The target is a phage gp6-like head-tail connector protein from Neisseriaceae: MTWVTLAEAKAMQRIDGDDEDGTVQLLLDGAVAHCLTYLNCPLYATPEELANGDPNGVVFNADIKTAMLLVFGYRYAYREDVVKRPREAERILDKYRKHAGL

The starting design is a 73-residue minibinder: SFDGLPPADRVEAERLDAEIDRLVETLLSLFRQYVAAEAAGASEAVLQSILSQIRRTMRQVDGKSFRLAEVEQ

Backbone model:
């Protein structure tokens, strides 16, 4: 399942051309993985999938997409930043994490 | 929590935190507008206008988040 496309990530950071696509995809994959780990619950593409799945899950929405793009932007800008957690993205995810957290 | 900071730093951290909250809410609203506009088949000009606003807001969030991290050190 692709939650954020490469094209969307590149548009957000005004990345022109394809020279960095391998690196951009790697940073995007890391950002998505960070958000999924932080949510700590299944993420479904549709309400129908949630209805047939884990009731503790969350349906993908614009807020979660925003959080993924914020983490991506941070990683793209800083790449090796070990001192700063993406708190702003985590604030967004907390709205859903708290309801999913048992 | 900013309780462990010197009083001046705590005040600055609380101010930055509140500003980040407001900007994040603006950002969430802009992303919702973008997704809705795209789904509705909005023109490229409309989509780019919303995207420009998103980028500006993200830069503000990032700048204040970086500053907040500095204050907490």
């Amino acid at each position: 399942m692709t939650w954020v496309t490469l094209a969307e990530a590149k548009a957000m950071q005004r990345i022109d051309g394809d020279d960095e696509d391998g690196t951009v995809q790697l940073l995007l994959d890391g950002a998505v993985a960070h958000c999924l780990t932080y949510l700590n619950c299944p993420l479904y593409a549709t309400p129908e999938e949630l209805a047939n799945g884990d009731p503790n899950g969350v349906v993908f929405n614009a807020d979660i997409k925003t959080a993924m793009l914020l983490v991506f932007g941070y990683r793209y800008a800083y790449r090796e930043d070990v001192v700063k957690r993406p708190r702003e993205a985590e604030r967004i995810l907390d709205k859903y994490r708290k309801h999913a957290g048992l | 929590s900013f309780d462990g900071l010197p009083p001046a730093d705590r005040v600055e951290a609380e101010r930055l935190d509140a500003e980040i909250d407001r900007l994040v809410e603006t950002l969430l609203s802009l992303f919702r507008q973008y997704v809705a506009a795209e789904a509705a088949g909005a023109s490229e000009a409309v989509l780019q206008s919303i995207l420009s606003q998103i980028r500006r807001t993200m830069r503000q969030v990032d700048g204040k988040s970086f500053r907040l991290a500095e204050v907490e050190q």

The site is mostly helical. The target's Met12, Thr66, Leu69, Leu70 and Ile92 offer a largely nonpolar surface to two binder helices, while its Arg14, Asp63, Arg87, Glu88, Arg91 and Lys95 supply charges. All structures and outcomes here come from computation, not measurement. Each design mutates the best binder so far, called the template, and is compared with it.

What happens on mutating phenylalanine 31 to serine, arginine 59 to glutamate, phenylalanine 66 to leucine and glutamate 72 to alanine?

The design is predicted to destabilize the complex. It has no reliable pose, but it removes the ring lying against the target's Met12, Thr66 and Leu69 and the charge paired with target Arg87. Either loss could matter.

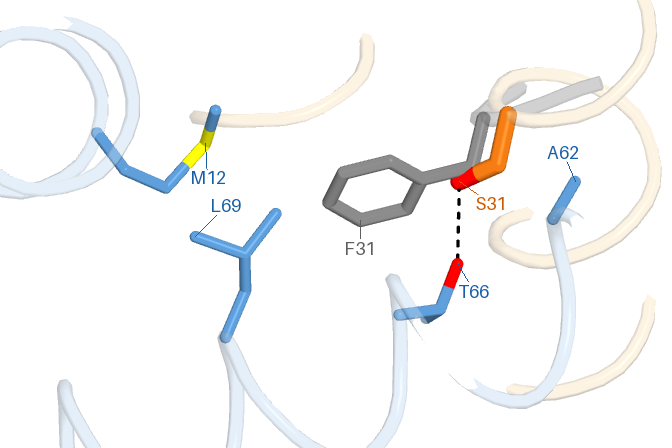
Phenylalanine 31 (gray) to serine (orange), with target Met12, Thr66 and Leu69 in blue. These views use one predicted model apiece and draw its polar contacts as dashes; the discussion ignores those that don't recur across predictions.

What does arginine 55 to aspartate do?

It is predicted to destabilize the complex. Binder Arg55 touches the target's Met12 and Arg14 and hydrogen bonds to its Ala11 backbone. Aspartate's placement is uncertain, but losing that reach and hydrogen bond probably outweighs any relief of repulsion from Arg14.

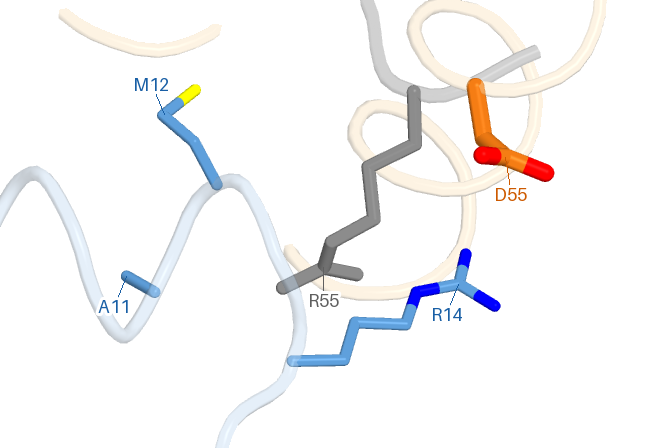
Arginine 55 to aspartate, beside target Ala11, Met12 and Arg14.

How about aspartate 17 to tryptophan, methionine 58 to phenylalanine, valine 61 to aspartate and glutamate 72 to arginine?

Strong destabilization is predicted, with no dependable pose. Judging from the template, the mutations remove salt bridges to target Arg91 and Arg87, bring an acid toward target Glu88, and put a rigid ring where flexible methionine fits.

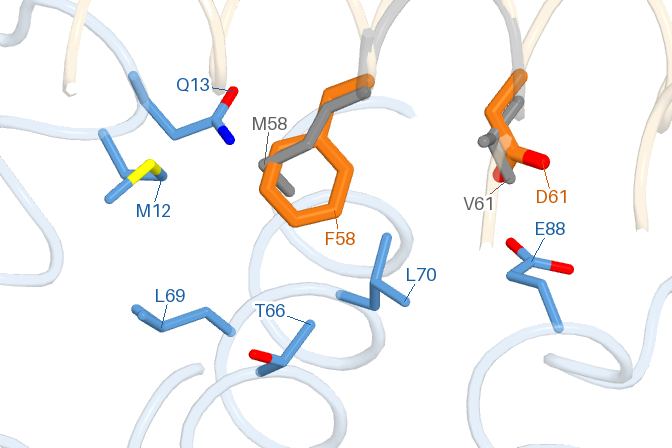
Methionine 58 to phenylalanine and valine 61 to aspartate, overlaid on the template's pose near target Met12, Leu70 and Glu88.

What follows from isoleucine 20 to tyrosine with arginine 59 to tyrosine?

The pair is predicted to destabilize the complex greatly. In the template, Ile20 rests against target Arg91, and Arg59 lies near target Arg14. The rings may crowd these spots, but without a trustworthy pose the cause stays open.

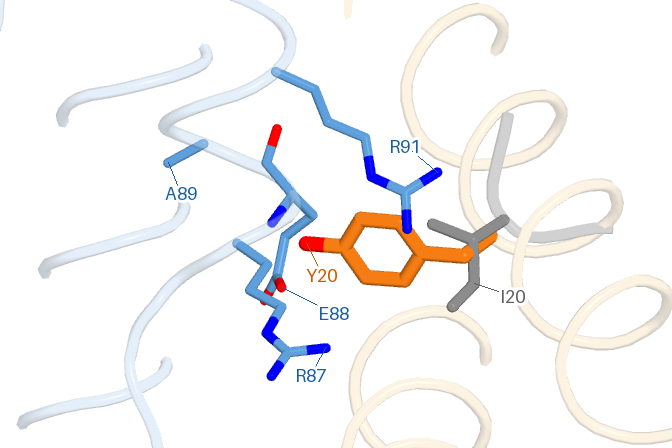
Isoleucine 20 to tyrosine, overlaid on the template's pose near target Glu88 and Arg91.

And aspartate 17 to glutamate, phenylalanine 31 to arginine, serine 65 to glutamine and glutamate 72 to lysine?

Together they are predicted to destabilize the complex sharply. The new contacts are unknown, though position 31 would bring a charge to the target's nonpolar Met12 and Leu69, and binder Lys72 could repel target Arg87.

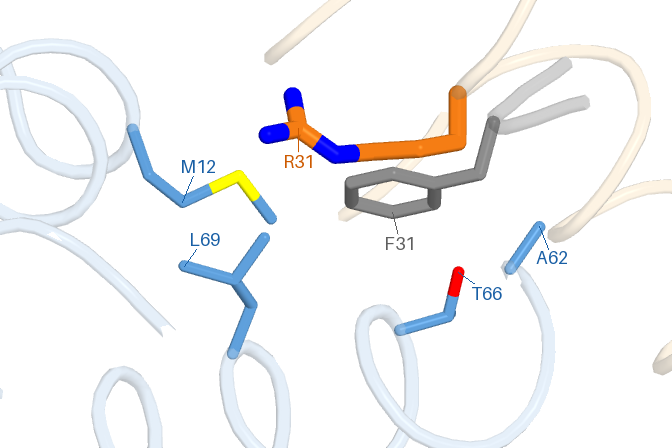
Phenylalanine 31 to arginine, facing target Met12, Thr66 and Leu69.

How do valine 61 to asparagine and serine 65 to arginine fare?

The complex is predicted to be less stable. Both original residues meet target Glu88, valine by packing and serine by a hydrogen bond. The replacements cannot be placed reliably, and may fit poorly despite arginine's complementary charge.

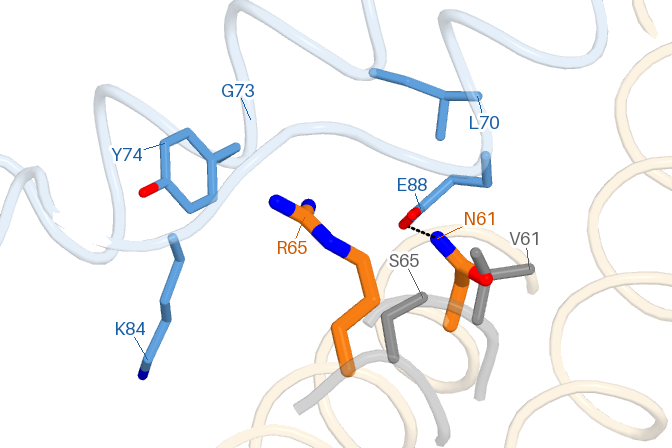
Valine 61 to asparagine and serine 65 to arginine, near target Leu70, Tyr74 and Glu88.

What is the effect of phenylalanine 31 to tryptophan?

This mutation is predicted to destabilize the complex. No clear pose emerges, but the larger ring may not suit the space phenylalanine fills among the target's Met12, Thr66 and Leu69.

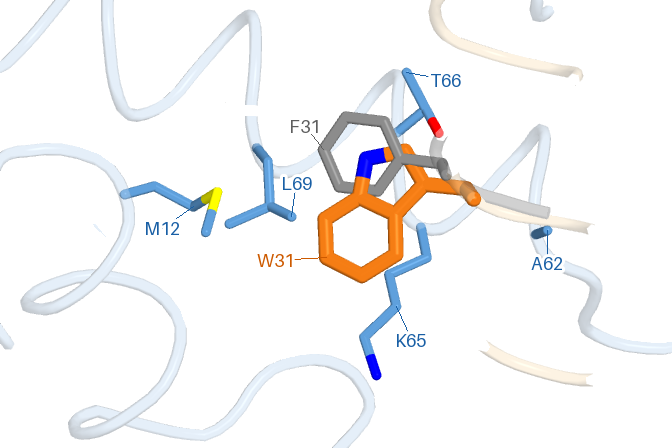
Phenylalanine 31 to tryptophan, among target Met12, Thr66 and Leu69.

What about aspartate 21 to isoleucine with glutamate 25 to glutamine?

Destabilization is predicted. The template's two acids form salt bridges with target Arg91 and Lys95, respectively. Neutral replacements cannot keep those pairings, a plausible cost, although the pose is unresolved.

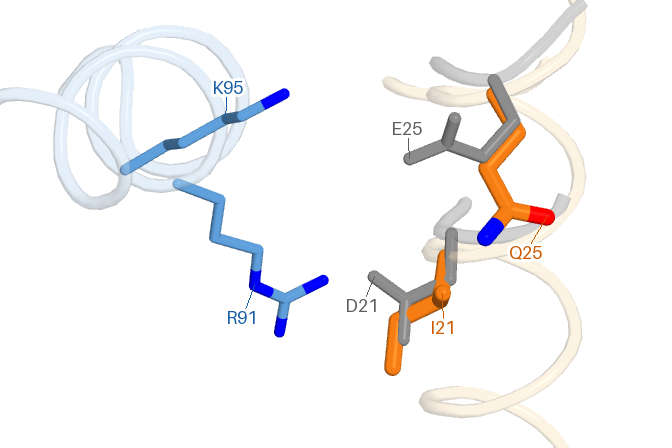
Aspartate 21 to isoleucine and glutamate 25 to glutamine, opposite target Arg91 and Lys95.

What comes of serine 1 to histidine, aspartate 17 to glutamate, valine 24 to aspartate and phenylalanine 31 to valine?

The design is predicted to destabilize the complex severely, and its placement is uncertain. Binder Ser1 has no lasting target contact, so likelier causes are the charge replacing valine against target Ile92 and the shrunken side chain at 31. The starting design remains the template.

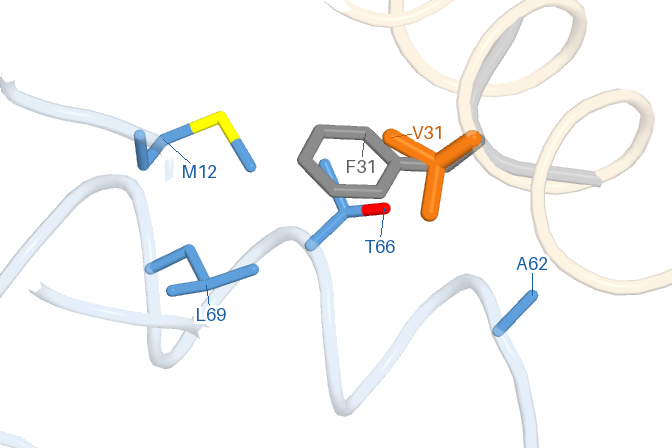
Phenylalanine 31 to valine, overlaid on the template's pose near target Met12, Thr66 and Leu69.

What does aspartate 62 to isoleucine do?

It is predicted to stabilize the complex greatly, and this design becomes the template. Aspartate sits close to another negative charge, target Glu88, whereas isoleucine nestles against the target's Gly73, Tyr74 and Tyr78. The gain probably comes from exchanging repulsion for nonpolar packing, with glycine's lack of a side chain leaving room. Binder Val24 and Phe66 also gain contacts with target Glu88 and Tyr74, respectively.

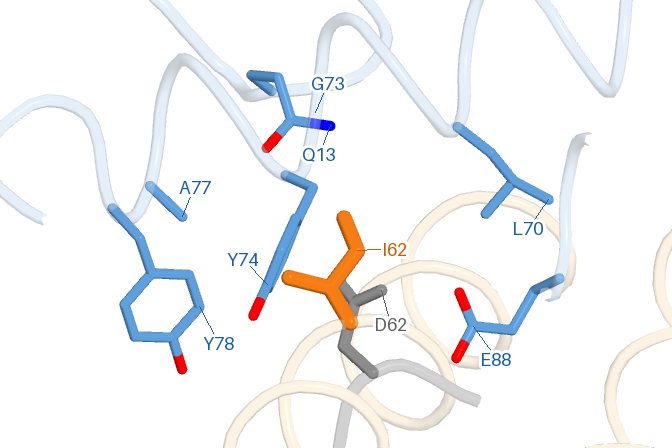
Aspartate 62 to isoleucine, with target Gly73, Tyr74, Tyr78 and Glu88.

How does serine 65 to glutamine fare?

It is predicted to destabilize the complex. Glutamine touches the target's Tyr74 and Glu88 but loses serine's hydrogen bond to Glu88, which suggests that the bond is worth more than the added bulk.

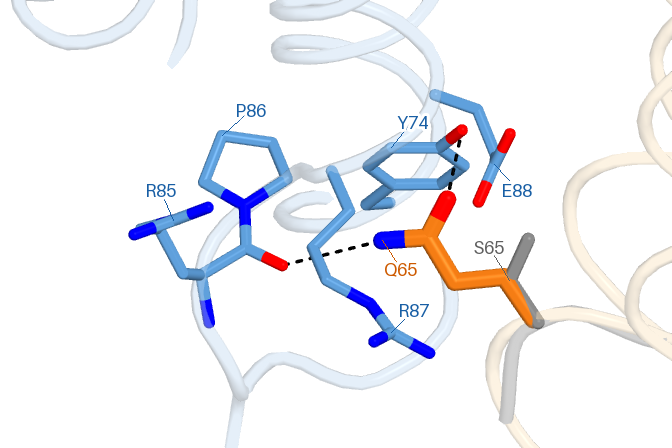
Serine 65 to glutamine, beside target Tyr74 and Glu88.

What about leucine 27 to methionine, arginine 55 to leucine, glycine 63 to leucine and leucine 68 to aspartate?

A much less stable complex is predicted, with no settled pose. Leucine at 55 cannot supply arginine's hydrogen bond to target Ala11, and methionine at 27 may disturb packing with target Thr66 and Leu70. Template positions 63 and 68 have little target contact.

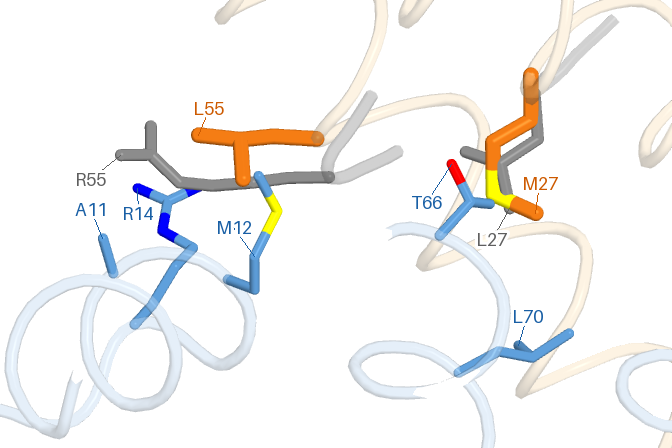
Arginine 55 to leucine and leucine 27 to methionine, near target Ala11, Met12, Thr66 and Leu70.

What follows from glycine 63 to arginine with phenylalanine 66 to tyrosine?

The pair is predicted to stabilize the complex, and both enter the template. Tyrosine keeps the ring's contacts with target Tyr74 and Tyr78 and adds a hydrogen bond to target Asp81. Arginine only grazes Tyr78, but may support the binder's helix better than glycine. Either could be responsible.

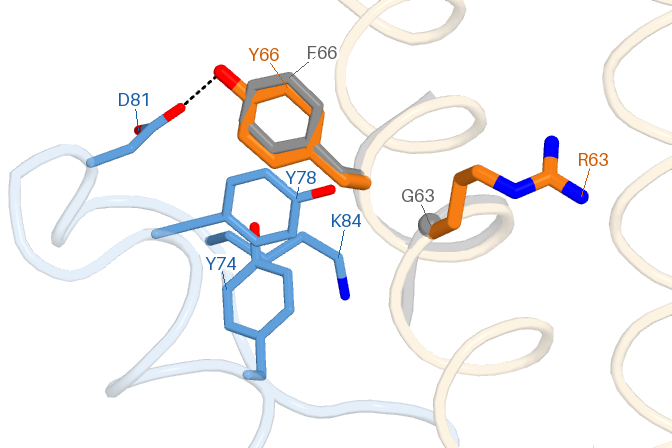
Glycine 63 to arginine and phenylalanine 66 to tyrosine, near target Tyr74, Tyr78 and Asp81.

What is the effect of alanine 69 to glutamate?

Predicted stability is essentially unchanged, so the template keeps alanine. Both side chains lie against target Lys84, and glutamate forms no salt bridge here despite its opposite charge.

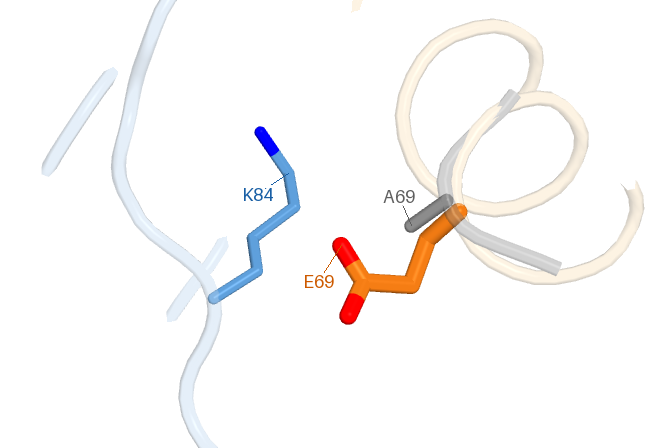
Alanine 69 to glutamate, beside target Lys84.

And tyrosine 34 to asparagine, isoleucine 54 to glutamine, tyrosine 66 to phenylalanine and alanine 69 to glutamate?

This design is predicted to stabilize the complex and becomes the template. Binder Glu69 now forms a salt bridge with target Lys84, while Phe66 gives up target Asp81 and adds target Ala77. Position 54 still touches target Met12, and 34 still lacks a steady partner. Elsewhere, binder Ile20 and Val24 gain contact with target Glu88, and binder Val35 with target Ala62, though binder Ile62 leaves target Tyr78. No single mutation can take the credit.

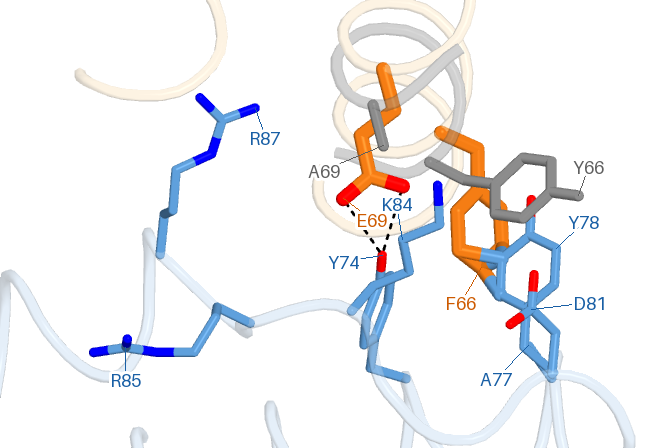
Tyrosine 66 to phenylalanine and alanine 69 to glutamate, near target Tyr74, Ala77, Asp81 and Lys84.

What does phenylalanine 31 to histidine do?

It is predicted to destabilize the complex strongly. Histidine hydrogen bonds to the target's Thr66 but loses its Met12 and Leu69, and binder Val35 parts from target Ala62. A polar bond appears to be poor compensation for that nonpolar packing.

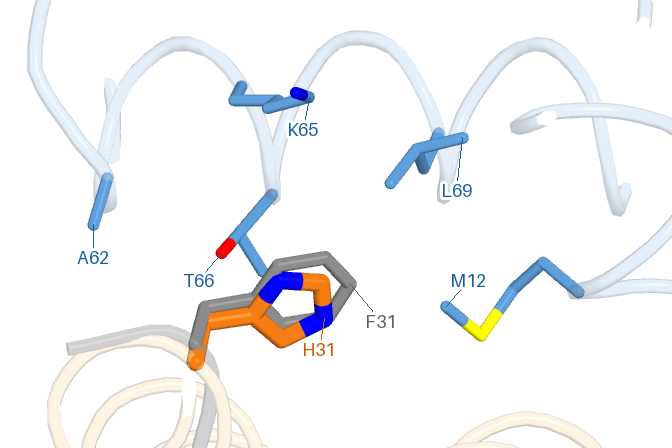
Phenylalanine 31 to histidine, with target Met12, Thr66 and Leu69.

How do isoleucine 20 to methionine, valine 24 to lysine, glutamine 54 to valine and methionine 58 to arginine fare?

Large destabilization is predicted, with no reliable pose. The template's Val24 touches target Glu88 and Ile92, and its Met58 covers target Met12, Leu69 and Leu70. Burying positive charges against these mostly nonpolar partners is probably costly.

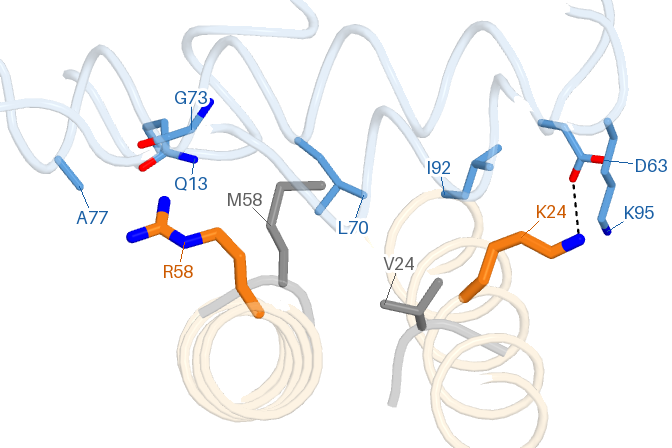
Methionine 58 to arginine and valine 24 to lysine, near target Leu70 and Ile92.

What comes of phenylalanine 31 to isoleucine, glutamine 54 to phenylalanine, arginine 55 to alanine and phenylalanine 66 to tyrosine?

They are predicted to destabilize the complex greatly. Binder Ile31 reaches only target Ala62, and although Phe54 meets target Met12 and Leu69, it apparently cannot offset the losses. These include the hydrogen bond to target Ala11, position 66's contacts with target Tyr74 and Ala77, and binder Arg32's salt bridge to target Asp63.

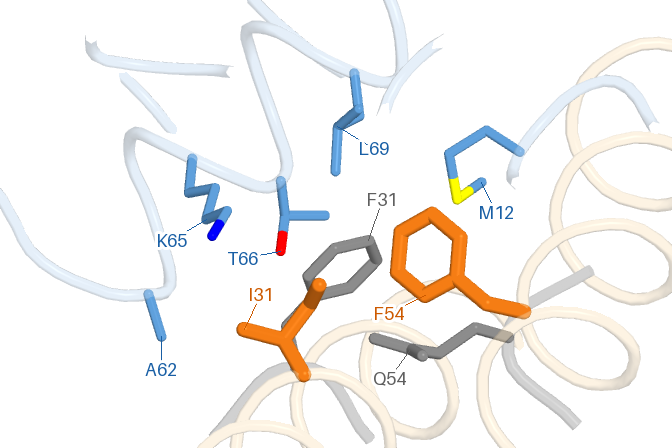
Phenylalanine 31 to isoleucine and glutamine 54 to phenylalanine, near target Met12, Ala62 and Leu69.

How does phenylalanine 31 to tryptophan fare in this template?

Here it is predicted to destabilize the complex sharply. Tryptophan keeps the target's Met12, Thr66 and Leu69 and even hydrogen bonds to Thr66, while binder Val35 loses target Ala62. Crowding is possible, but the contacts do not explain so large an effect.

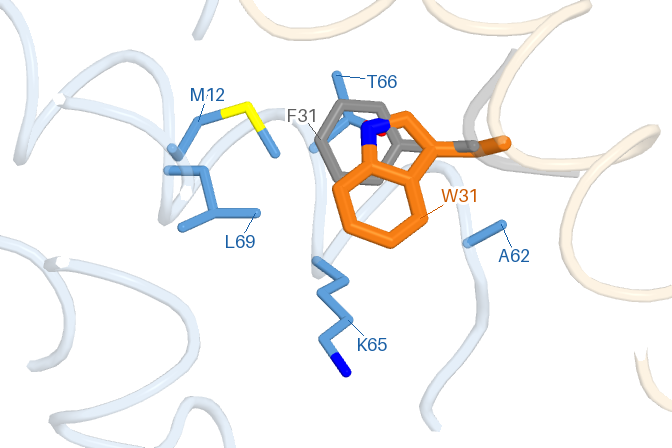
Phenylalanine 31 to tryptophan, with target Met12, Ala62, Thr66 and Leu69.

The best design overall, predicted to form a far more stable complex than the start, carries Asn34, Gln54, Ile62, Arg63 and Glu69: SFDGLPPADRVEAERLDAEIDRLVETLLSLFRQNVAAEAAGASEAVLQSILSQQRRTMRQVIRKSFRLEEVEQ

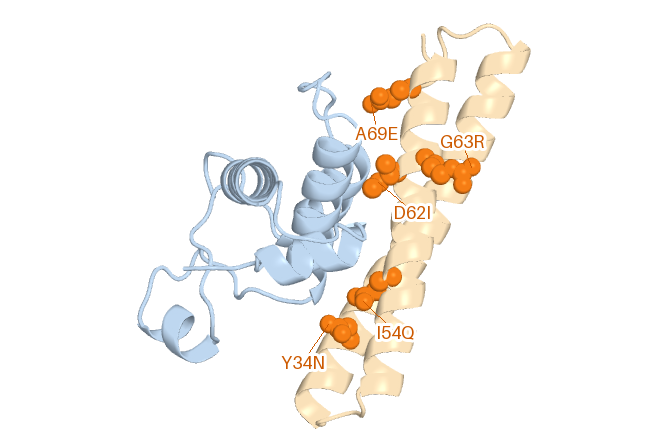
The final complex, target pale blue and binder pale orange, with side chains that differ from the start as orange spheres.

What does this target want from a binder?

The predictions favor a nonpolar core, with binder Val24, Leu27, Leu28, Phe31 and Met58 covering the target's Met12, Thr66, Leu69, Leu70 and Ile92. At 31 they prefer phenylalanine to both histidine and tryptophan. The clearest gain is hydrophobic isoleucine at 62, against target Gly73 and Tyr74, near an aromatic ring at 66 that meets target Tyr74 and Tyr78.

Around that core, they favor binder Arg55 bonding to the backbone of target Ala11 and small Ser65 bonding to target Glu88. The best design also pairs its Asp17 and Asp21 with target Arg91, its Arg32 with target Asp63, its Glu69 with target Lys84 and its Glu72 with target Arg87, though no one bridge is shown to help alone. The predictions disfavor an acid at 62 and, mostly on the evidence of combined mutations, charges in the core, smaller side chains at 31 and the loss of Arg55.